# Nanobody mutations against a Paenibacillus DUF1292 protein

The target is a DUF1292 domain-containing protein from Paenibacillus.

Target sequence: MELHIQEANMTKNADQSLQGNVVFRLEGYQFPYEISFFSKKGRDWDYSLHFTSESGDEEEFLKLDQRLTDDDDLFDALLDAALEQESEQ

Starting nanobody, numbered sequentially along the chain: EVQLQASGGGLVQPGGSLRLSCAASGISVSDFTMSWYRQAPGKQREVVATITRTGYTRYQDSVEGRFTISRDMAKNTVYLQMNSLKPEDTAVYFCNAYTRRRGGPDYWGQGTQVTVSS

All structures and binding effects here are computed predictions, with no measurements behind them.

## The CDR3 loop

What happens with lysine in place of Tyr98, tyrosine in place of Arg101 and lysine in place of Arg102? In the starting nanobody's CDR3, Tyr98 rests against target Arg43. Arg101 forms a salt bridge with target Asp72, hydrogen-bonds to the backbone of Leu68 and Thr69, and lies against Thr69 and Phe75. Arg102 touches target Asp44, pairs with Asp46 and shares a backbone hydrogen bond with Trp45.

Result: The variant heavily underperforms in silico, so the starting design remains the parent, the best design so far. No reliable binding pose emerges. Losing Arg101's charge and hydrogen bonds may contribute, but the three mutations cannot be separated.

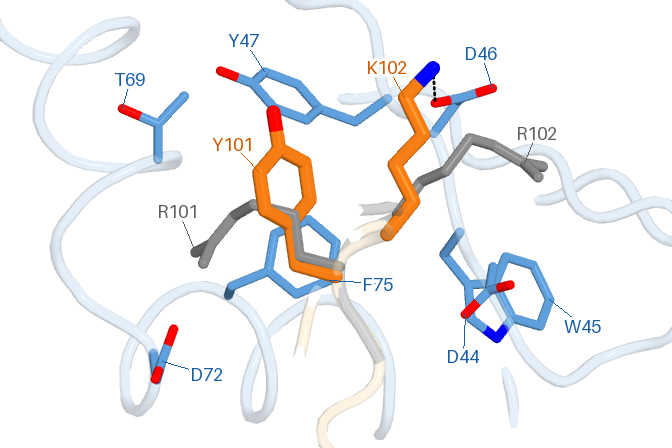
Tyrosine at 101 and lysine at 102 near target Asp46 and Asp72, with old side chains gray, new ones orange and target residues blue. Throughout, dashed lines are the polar contacts of just the one model drawn; the description keeps to bonds found in a majority of the models.

How does aspartate in place of Tyr98 fare alongside isoleucine in place of Arg101? The old residues contact target Arg43 and Asp72, respectively.

Result: In silico, it underperforms by a wide margin, and its placement is uncertain. Aspartate could in principle pair with Arg43, but isoleucine cannot reproduce Arg101's polar contacts.

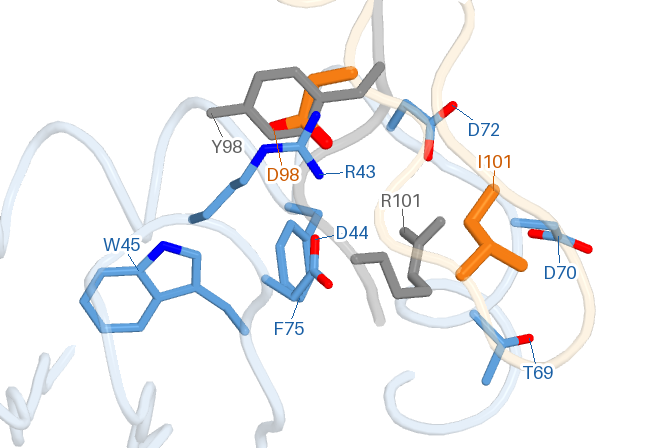
Aspartate at 98 and isoleucine at 101, laid onto the parent's pose near target Arg43 and Asp72.

## CDR2, CDR3 and the acidic helix

What follows from asparagine in place of both Arg58 and Arg100? Arg58, in CDR2, pairs with target Glu86. Arg100 forms salt bridges with Asp76 and Asp80 on the target's helix, touches Leu79, and hydrogen-bonds to the backbone of Trp45 and Asp76.

Result: This variant underperforms in silico and finds no dependable pose. Short, neutral asparagines probably replace neither the salt bridges nor the packing.

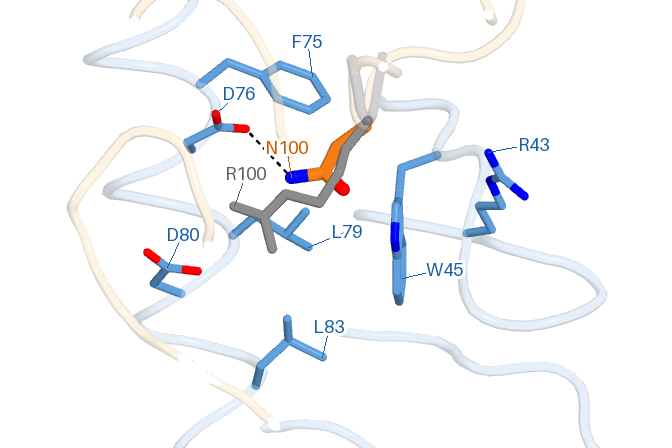
Asparagine in place of Arg100, near target Trp45, Asp76 and Asp80.

How do lysine in place of Arg53 and histidine in place of Arg100 compare with the parent? Arg53, in CDR2, pairs with target Asp73 and Asp76 and hydrogen-bonds to the Asp72 backbone, while Arg100 spans Asp76 and Asp80.

Result: They underperform severely in silico, leaving the docking unresolved. Lysine offers fewer hydrogen bonds than arginine, and histidine is shorter and mostly uncharged, so either could matter.

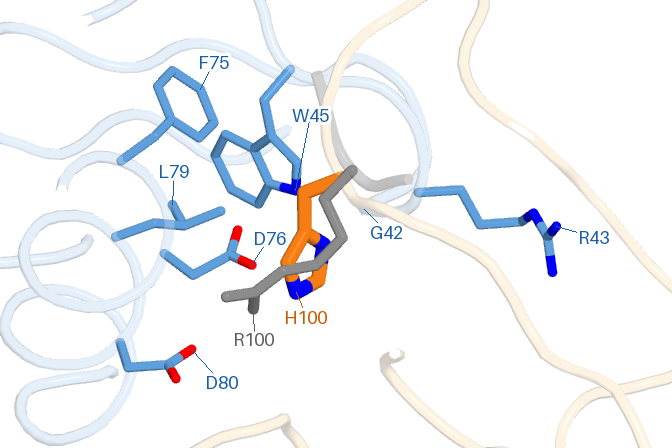
Histidine in place of Arg100, near target Asp76, Leu79 and Asp80.

What about tryptophan in place of Tyr56 and isoleucine in place of Tyr98? Tyr56, in CDR2, lies against target Asp80 and Glu84, and Tyr98 against Arg43.

Result: The variant matches the parent in silico and is not kept. Trp56 makes no lasting target contact, while Ile98 still leans on Arg43. Neither tyrosine appears indispensable.

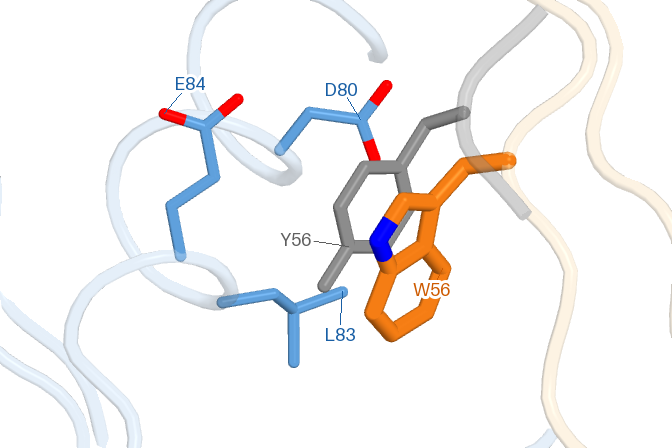
Tryptophan in place of Tyr56, near target Asp80, Leu83 and Glu84.

## Contacts from Arg43 to Glu86 on the target

What is the effect of glutamate in place of Tyr98 and tyrosine in place of Arg101? The parent's residues meet target Arg43 and the patch around Asp72 and Phe75.

Result: The pair underperforms in silico, with no trustworthy pose. An aromatic ring at 101 might suit Phe75, but it gives up the salt bridge.

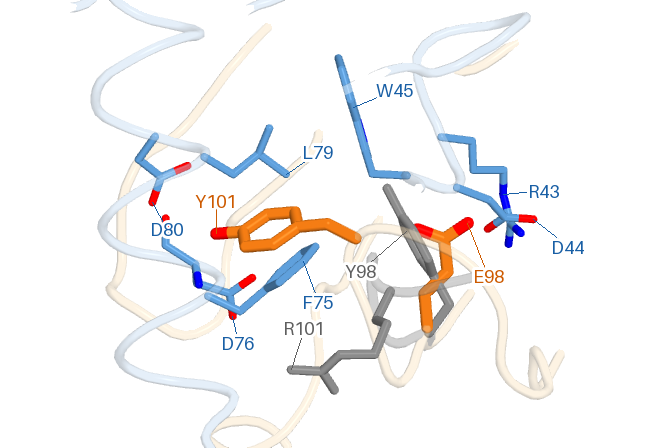
Glutamate at 98 and tyrosine at 101, laid onto the parent's pose near target Arg43 and Phe75.

How does glutamine fare in place of both Asn96 and Arg102? Asn96, in CDR3, hydrogen-bonds to target Arg43, and Arg102 runs along Asp44 to Asp46.

Result: In silico, the variant underperforms. Both replacements can form hydrogen bonds, but with the pose unsettled, no contacts explain the decline.

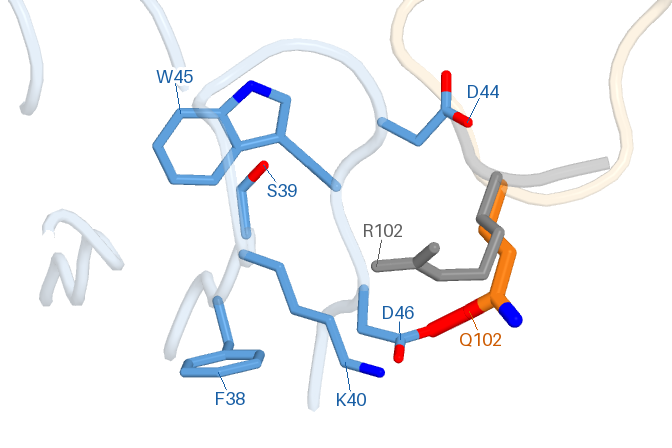
Glutamine in place of Arg102, near target Asp44, Trp45 and Asp46.

What do glycine in place of Arg53 and phenylalanine in place of Tyr98 do? Arg53 engages target Asp72, Asp73 and Asp76, while Tyr98 touches Arg43.

Result: Together they underperform in silico and yield no clear binding mode. Phenylalanine drops only a hydroxyl, so losing Arg53's side chain is the likelier cause, though unproven.

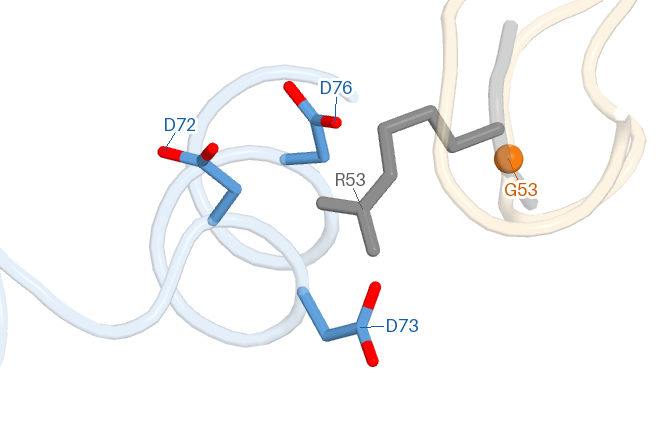
Glycine in place of Arg53, near target Asp72, Asp73 and Asp76.

What comes of valine in place of Tyr98, asparagine in place of Thr99 and aspartate in place of Arg100? Tyr98 meets target Arg43, Thr99 only grazes Asp44 and Asp72, and Arg100 pairs with Asp76 and Asp80.

Result: This combination underperforms badly in silico and cannot be placed reliably. A negative charge facing two target aspartates is plausibly repelled.

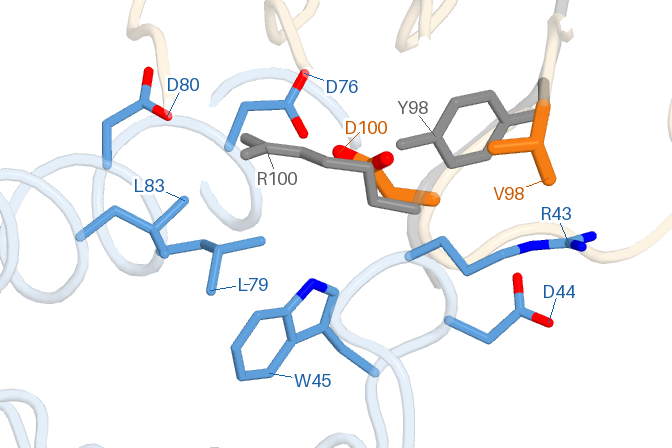
Valine at 98 and aspartate at 100, near target Arg43, Asp76 and Asp80.

How about proline in place of Tyr98 and phenylalanine in place of Arg102? The old residues contact target Arg43 and the stretch from Asp44 to Asp46.

Result: The variant greatly underperforms in silico, without a credible pose. Proline restricts the backbone and might distort CDR3, although phenylalanine could also fit poorly.

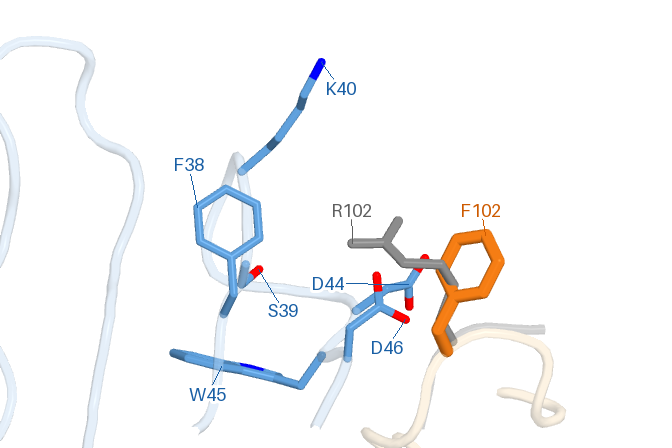
Phenylalanine in place of Arg102, near target Asp44, Trp45 and Asp46.

What happens with tyrosine in place of both Arg58 and Arg100? These arginines form salt bridges with target Glu86 and with Asp76 and Asp80, respectively.

Result: It underperforms in silico, and its position on the target is doubtful. Two positive charges disappear together, so neither tyrosine can be judged alone.

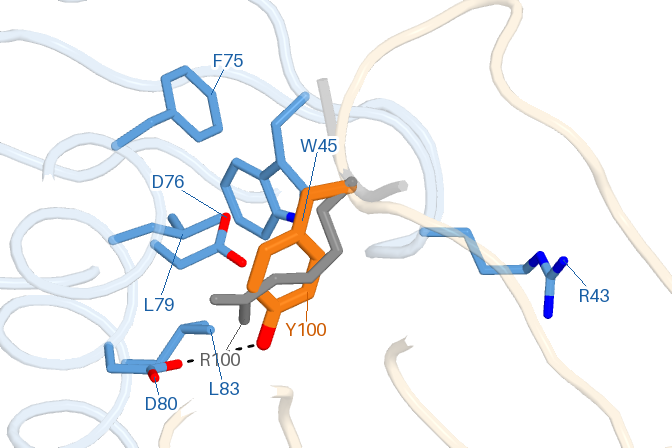
Tyrosine in place of Arg100, near target Trp45, Leu79 and Asp80.

What about isoleucine in place of both Tyr98 and Arg102? Tyr98 touches target Arg43, while Arg102 pairs with Asp46 and holds the Trp45 backbone.

Result: This variant outperforms the parent in silico, and both mutations carry forward. Ile98 stays against Arg43. Ile102 gives up the salt bridge but keeps the backbone bond and packs along Asp44, Trp45 and Asp46. Compact nonpolar packing may suit this site, though the mutation is not tested alone.

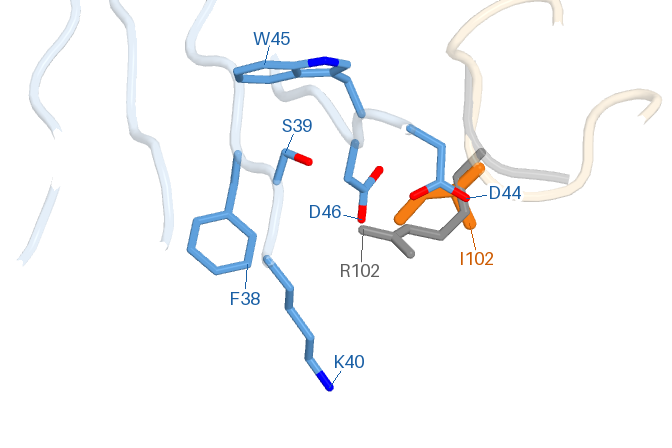
Isoleucine in place of Arg102, near target Asp44, Trp45 and Asp46.

## CDR3 around target Arg43 and Trp45

How do tyrosine in place of Ile98 and glutamate in place of Arg100 affect the new parent? Ile98 contacts target Arg43, and Arg100 contacts Trp45, Asp76, Leu79 and Asp80.

Result: The variant underperforms in silico. Tyr98 still meets Arg43, and Glu100 keeps the Trp45 backbone bond while touching Trp45 and Leu79. However, both salt bridges vanish, as does binder Arg53's packing against target Asp76. Charge repulsion is a likely reason.

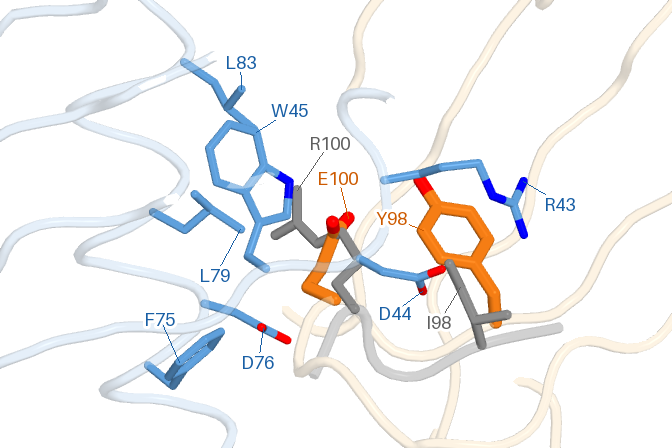
Tyrosine at 98 and glutamate at 100, near target Arg43, Trp45 and Asp76.

What follows from histidine in place of Arg101 and glutamate in place of Asp106? Arg101 contacts target Leu68, Thr69, Asp72 and Phe75, while Asp106, also in CDR3, pairs with Arg43.

Result: In silico, the pair underperforms sharply, with no convincing pose. Glutamate preserves the charge at 106, which puts more suspicion on histidine's shorter reach and weaker charge.

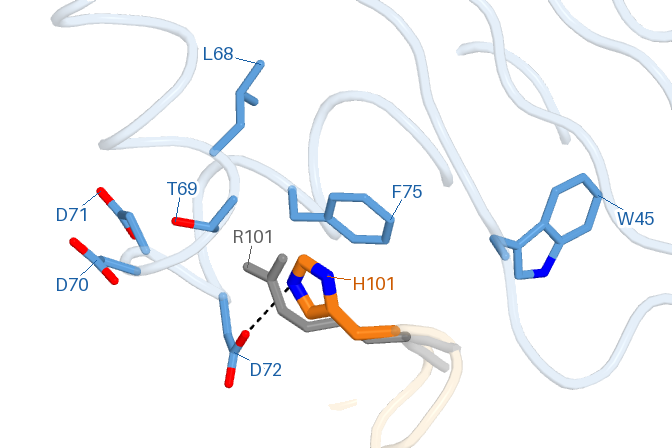
Histidine in place of Arg101, near target Leu68, Asp72 and Phe75.

What is the effect of leucine in place of Asn96, tyrosine in place of Ile98 and tyrosine in place of Arg100? Asn96 hydrogen-bonds to target Arg43, Ile98 rests on it, and Arg100 pairs with Asp76 and Asp80.

Result: The trio outperforms in silico and becomes the parent. Leu96 and Tyr98 both lie against Arg43. Tyr100 keeps the Trp45 backbone bond, hydrogen-bonds to Asp80 and nestles among Trp45, Phe75, Asp76, Leu79 and Asp80. Elsewhere, binder Ile102 loses its backbone bond and Arg53 its packing on target Asp72.

Filling this partly nonpolar pocket may compensate for the lost salt bridges. Tyr100 also appeared in an underperforming variant that lacked Arg58, so its value may depend on the accompanying residues.

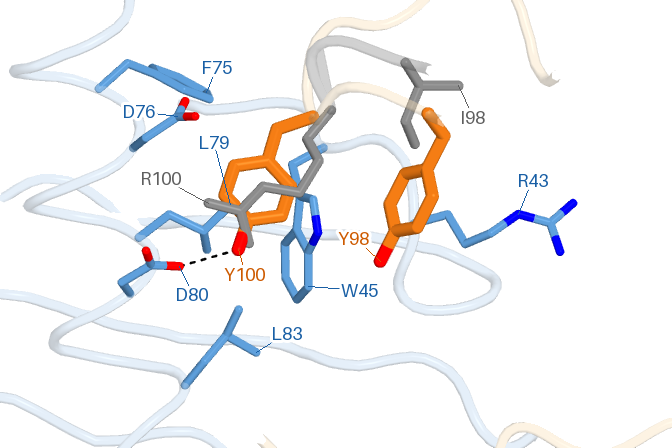
Tyrosines at 98 and 100, near target Arg43, Trp45, Phe75 and Leu79.

How does valine in place of Leu96 fare with glycine in place of Tyr100? Leu96 touches target Arg43, and Tyr100 sits between Trp45 and the helix.

Result: The variant underperforms drastically in silico and lacks a settled pose. Glycine presumably empties the pocket and loosens the loop, while valine shortens the reach toward Arg43.

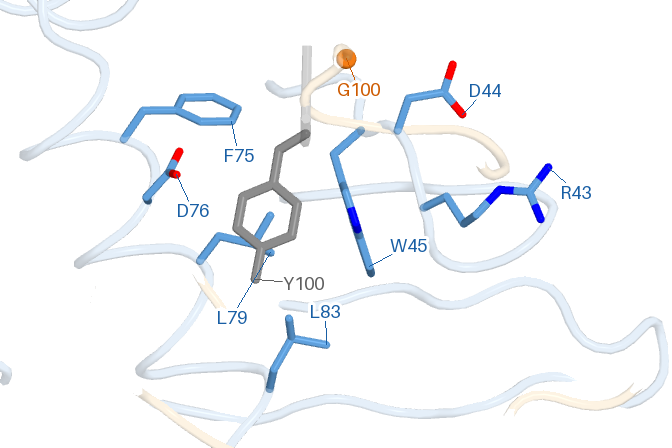
Glycine in place of Tyr100, laid onto the parent's pose near target Trp45, Phe75 and Leu79.

## Positions across the three CDRs

What do valine in place of Thr33 and lysine in place of Arg58 do? Thr33, in CDR1, has no persistent target contact, and Arg58 pairs with target Glu86.

Result: They outperform the parent by a wide margin in silico, and both are kept. Val33 likewise makes no lasting contact, and Lys58 retains the salt bridge. These contacts do not explain the gain or show which mutation supplies it.

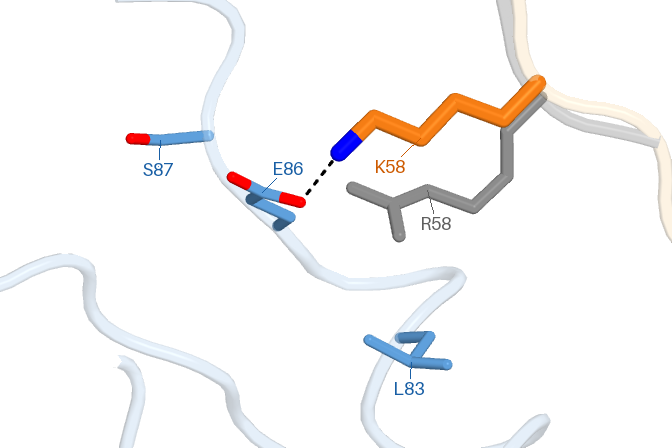
Lysine in place of Arg58, near target Leu83 and Glu86.

What about glutamine in place of Arg101 and glycine in place of Asp106? The old residues form salt bridges with target Asp72 and Arg43, respectively.

Result: This variant strongly underperforms in silico, its pose undetermined. Neither replacement is charged, so losing both ion pairs is a plausible cause.

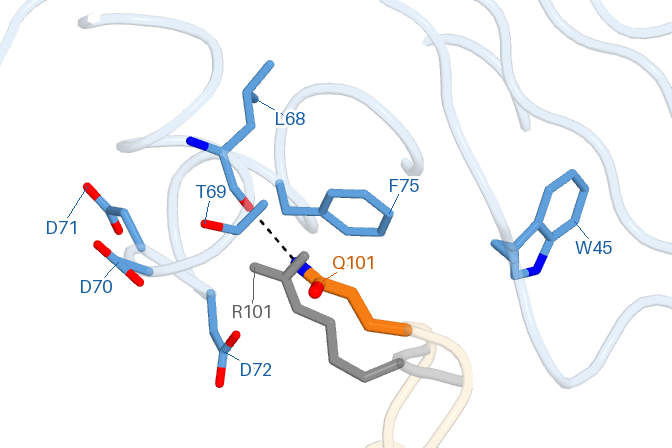
Glutamine in place of Arg101, near target Thr69, Asp72 and Phe75.

## What the target wants

The best design differs from the start at Val33, Lys58, Leu96, Tyr100 and Ile102. It far outperforms the starting nanobody in silico and has a confidently predicted interface.

Final sequence: EVQLQASGGGLVQPGGSLRLSCAASGISVSDFVMSWYRQAPGKQREVVATITRTGYTKYQDSVEGRFTISRDMAKNTVYLQMNSLKPEDTAVYFCLAYTYRIGGPDYWGQGTQVTVSS

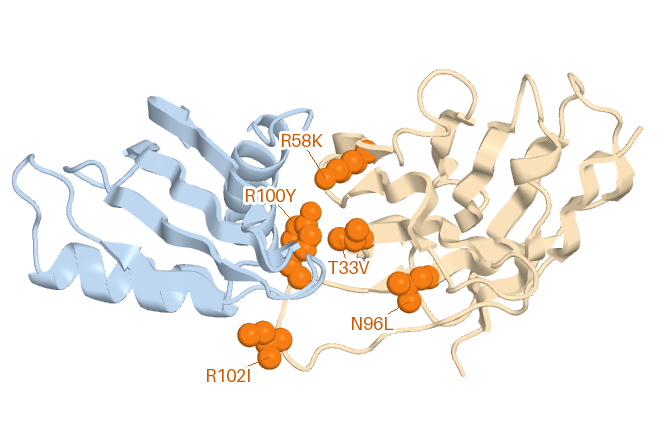
The final complex, with the target pale blue, the binder pale orange and side chains that differ from the start as orange spheres.

The predictions favor positive charge at three binder positions: Arg53 against target Asp73 and Asp76, Arg101 against Asp72, and lysine or arginine at 58 against Glu86. Every variant replacing Arg53 or Arg101 underperforms, though always with another mutation present.

They also favor packing around target Trp45. Binder Tyr100 fills the pocket extending to Phe75, Leu79 and Leu83, with a hydrogen bond to Asp80, while Ile102 lies along Asp44 to Asp46. Binder Thr52 and Thr54 add hydrogen bonds to target Asp80, although neither is varied.

Target Arg43 is held by a salt bridge from binder Asp106, a hydrogen bond from framework Tyr37, and packing from Leu96 and Tyr98, where isoleucine also serves. Val33 belongs to the best design, but its role is unexplained.

The predictions argue against acidic or small side chains at 100, proline or charged residues at 98, and removing the charges at 53, 58, 101 or 106. Because the mutations come in groups, these preferences are inferences about each position.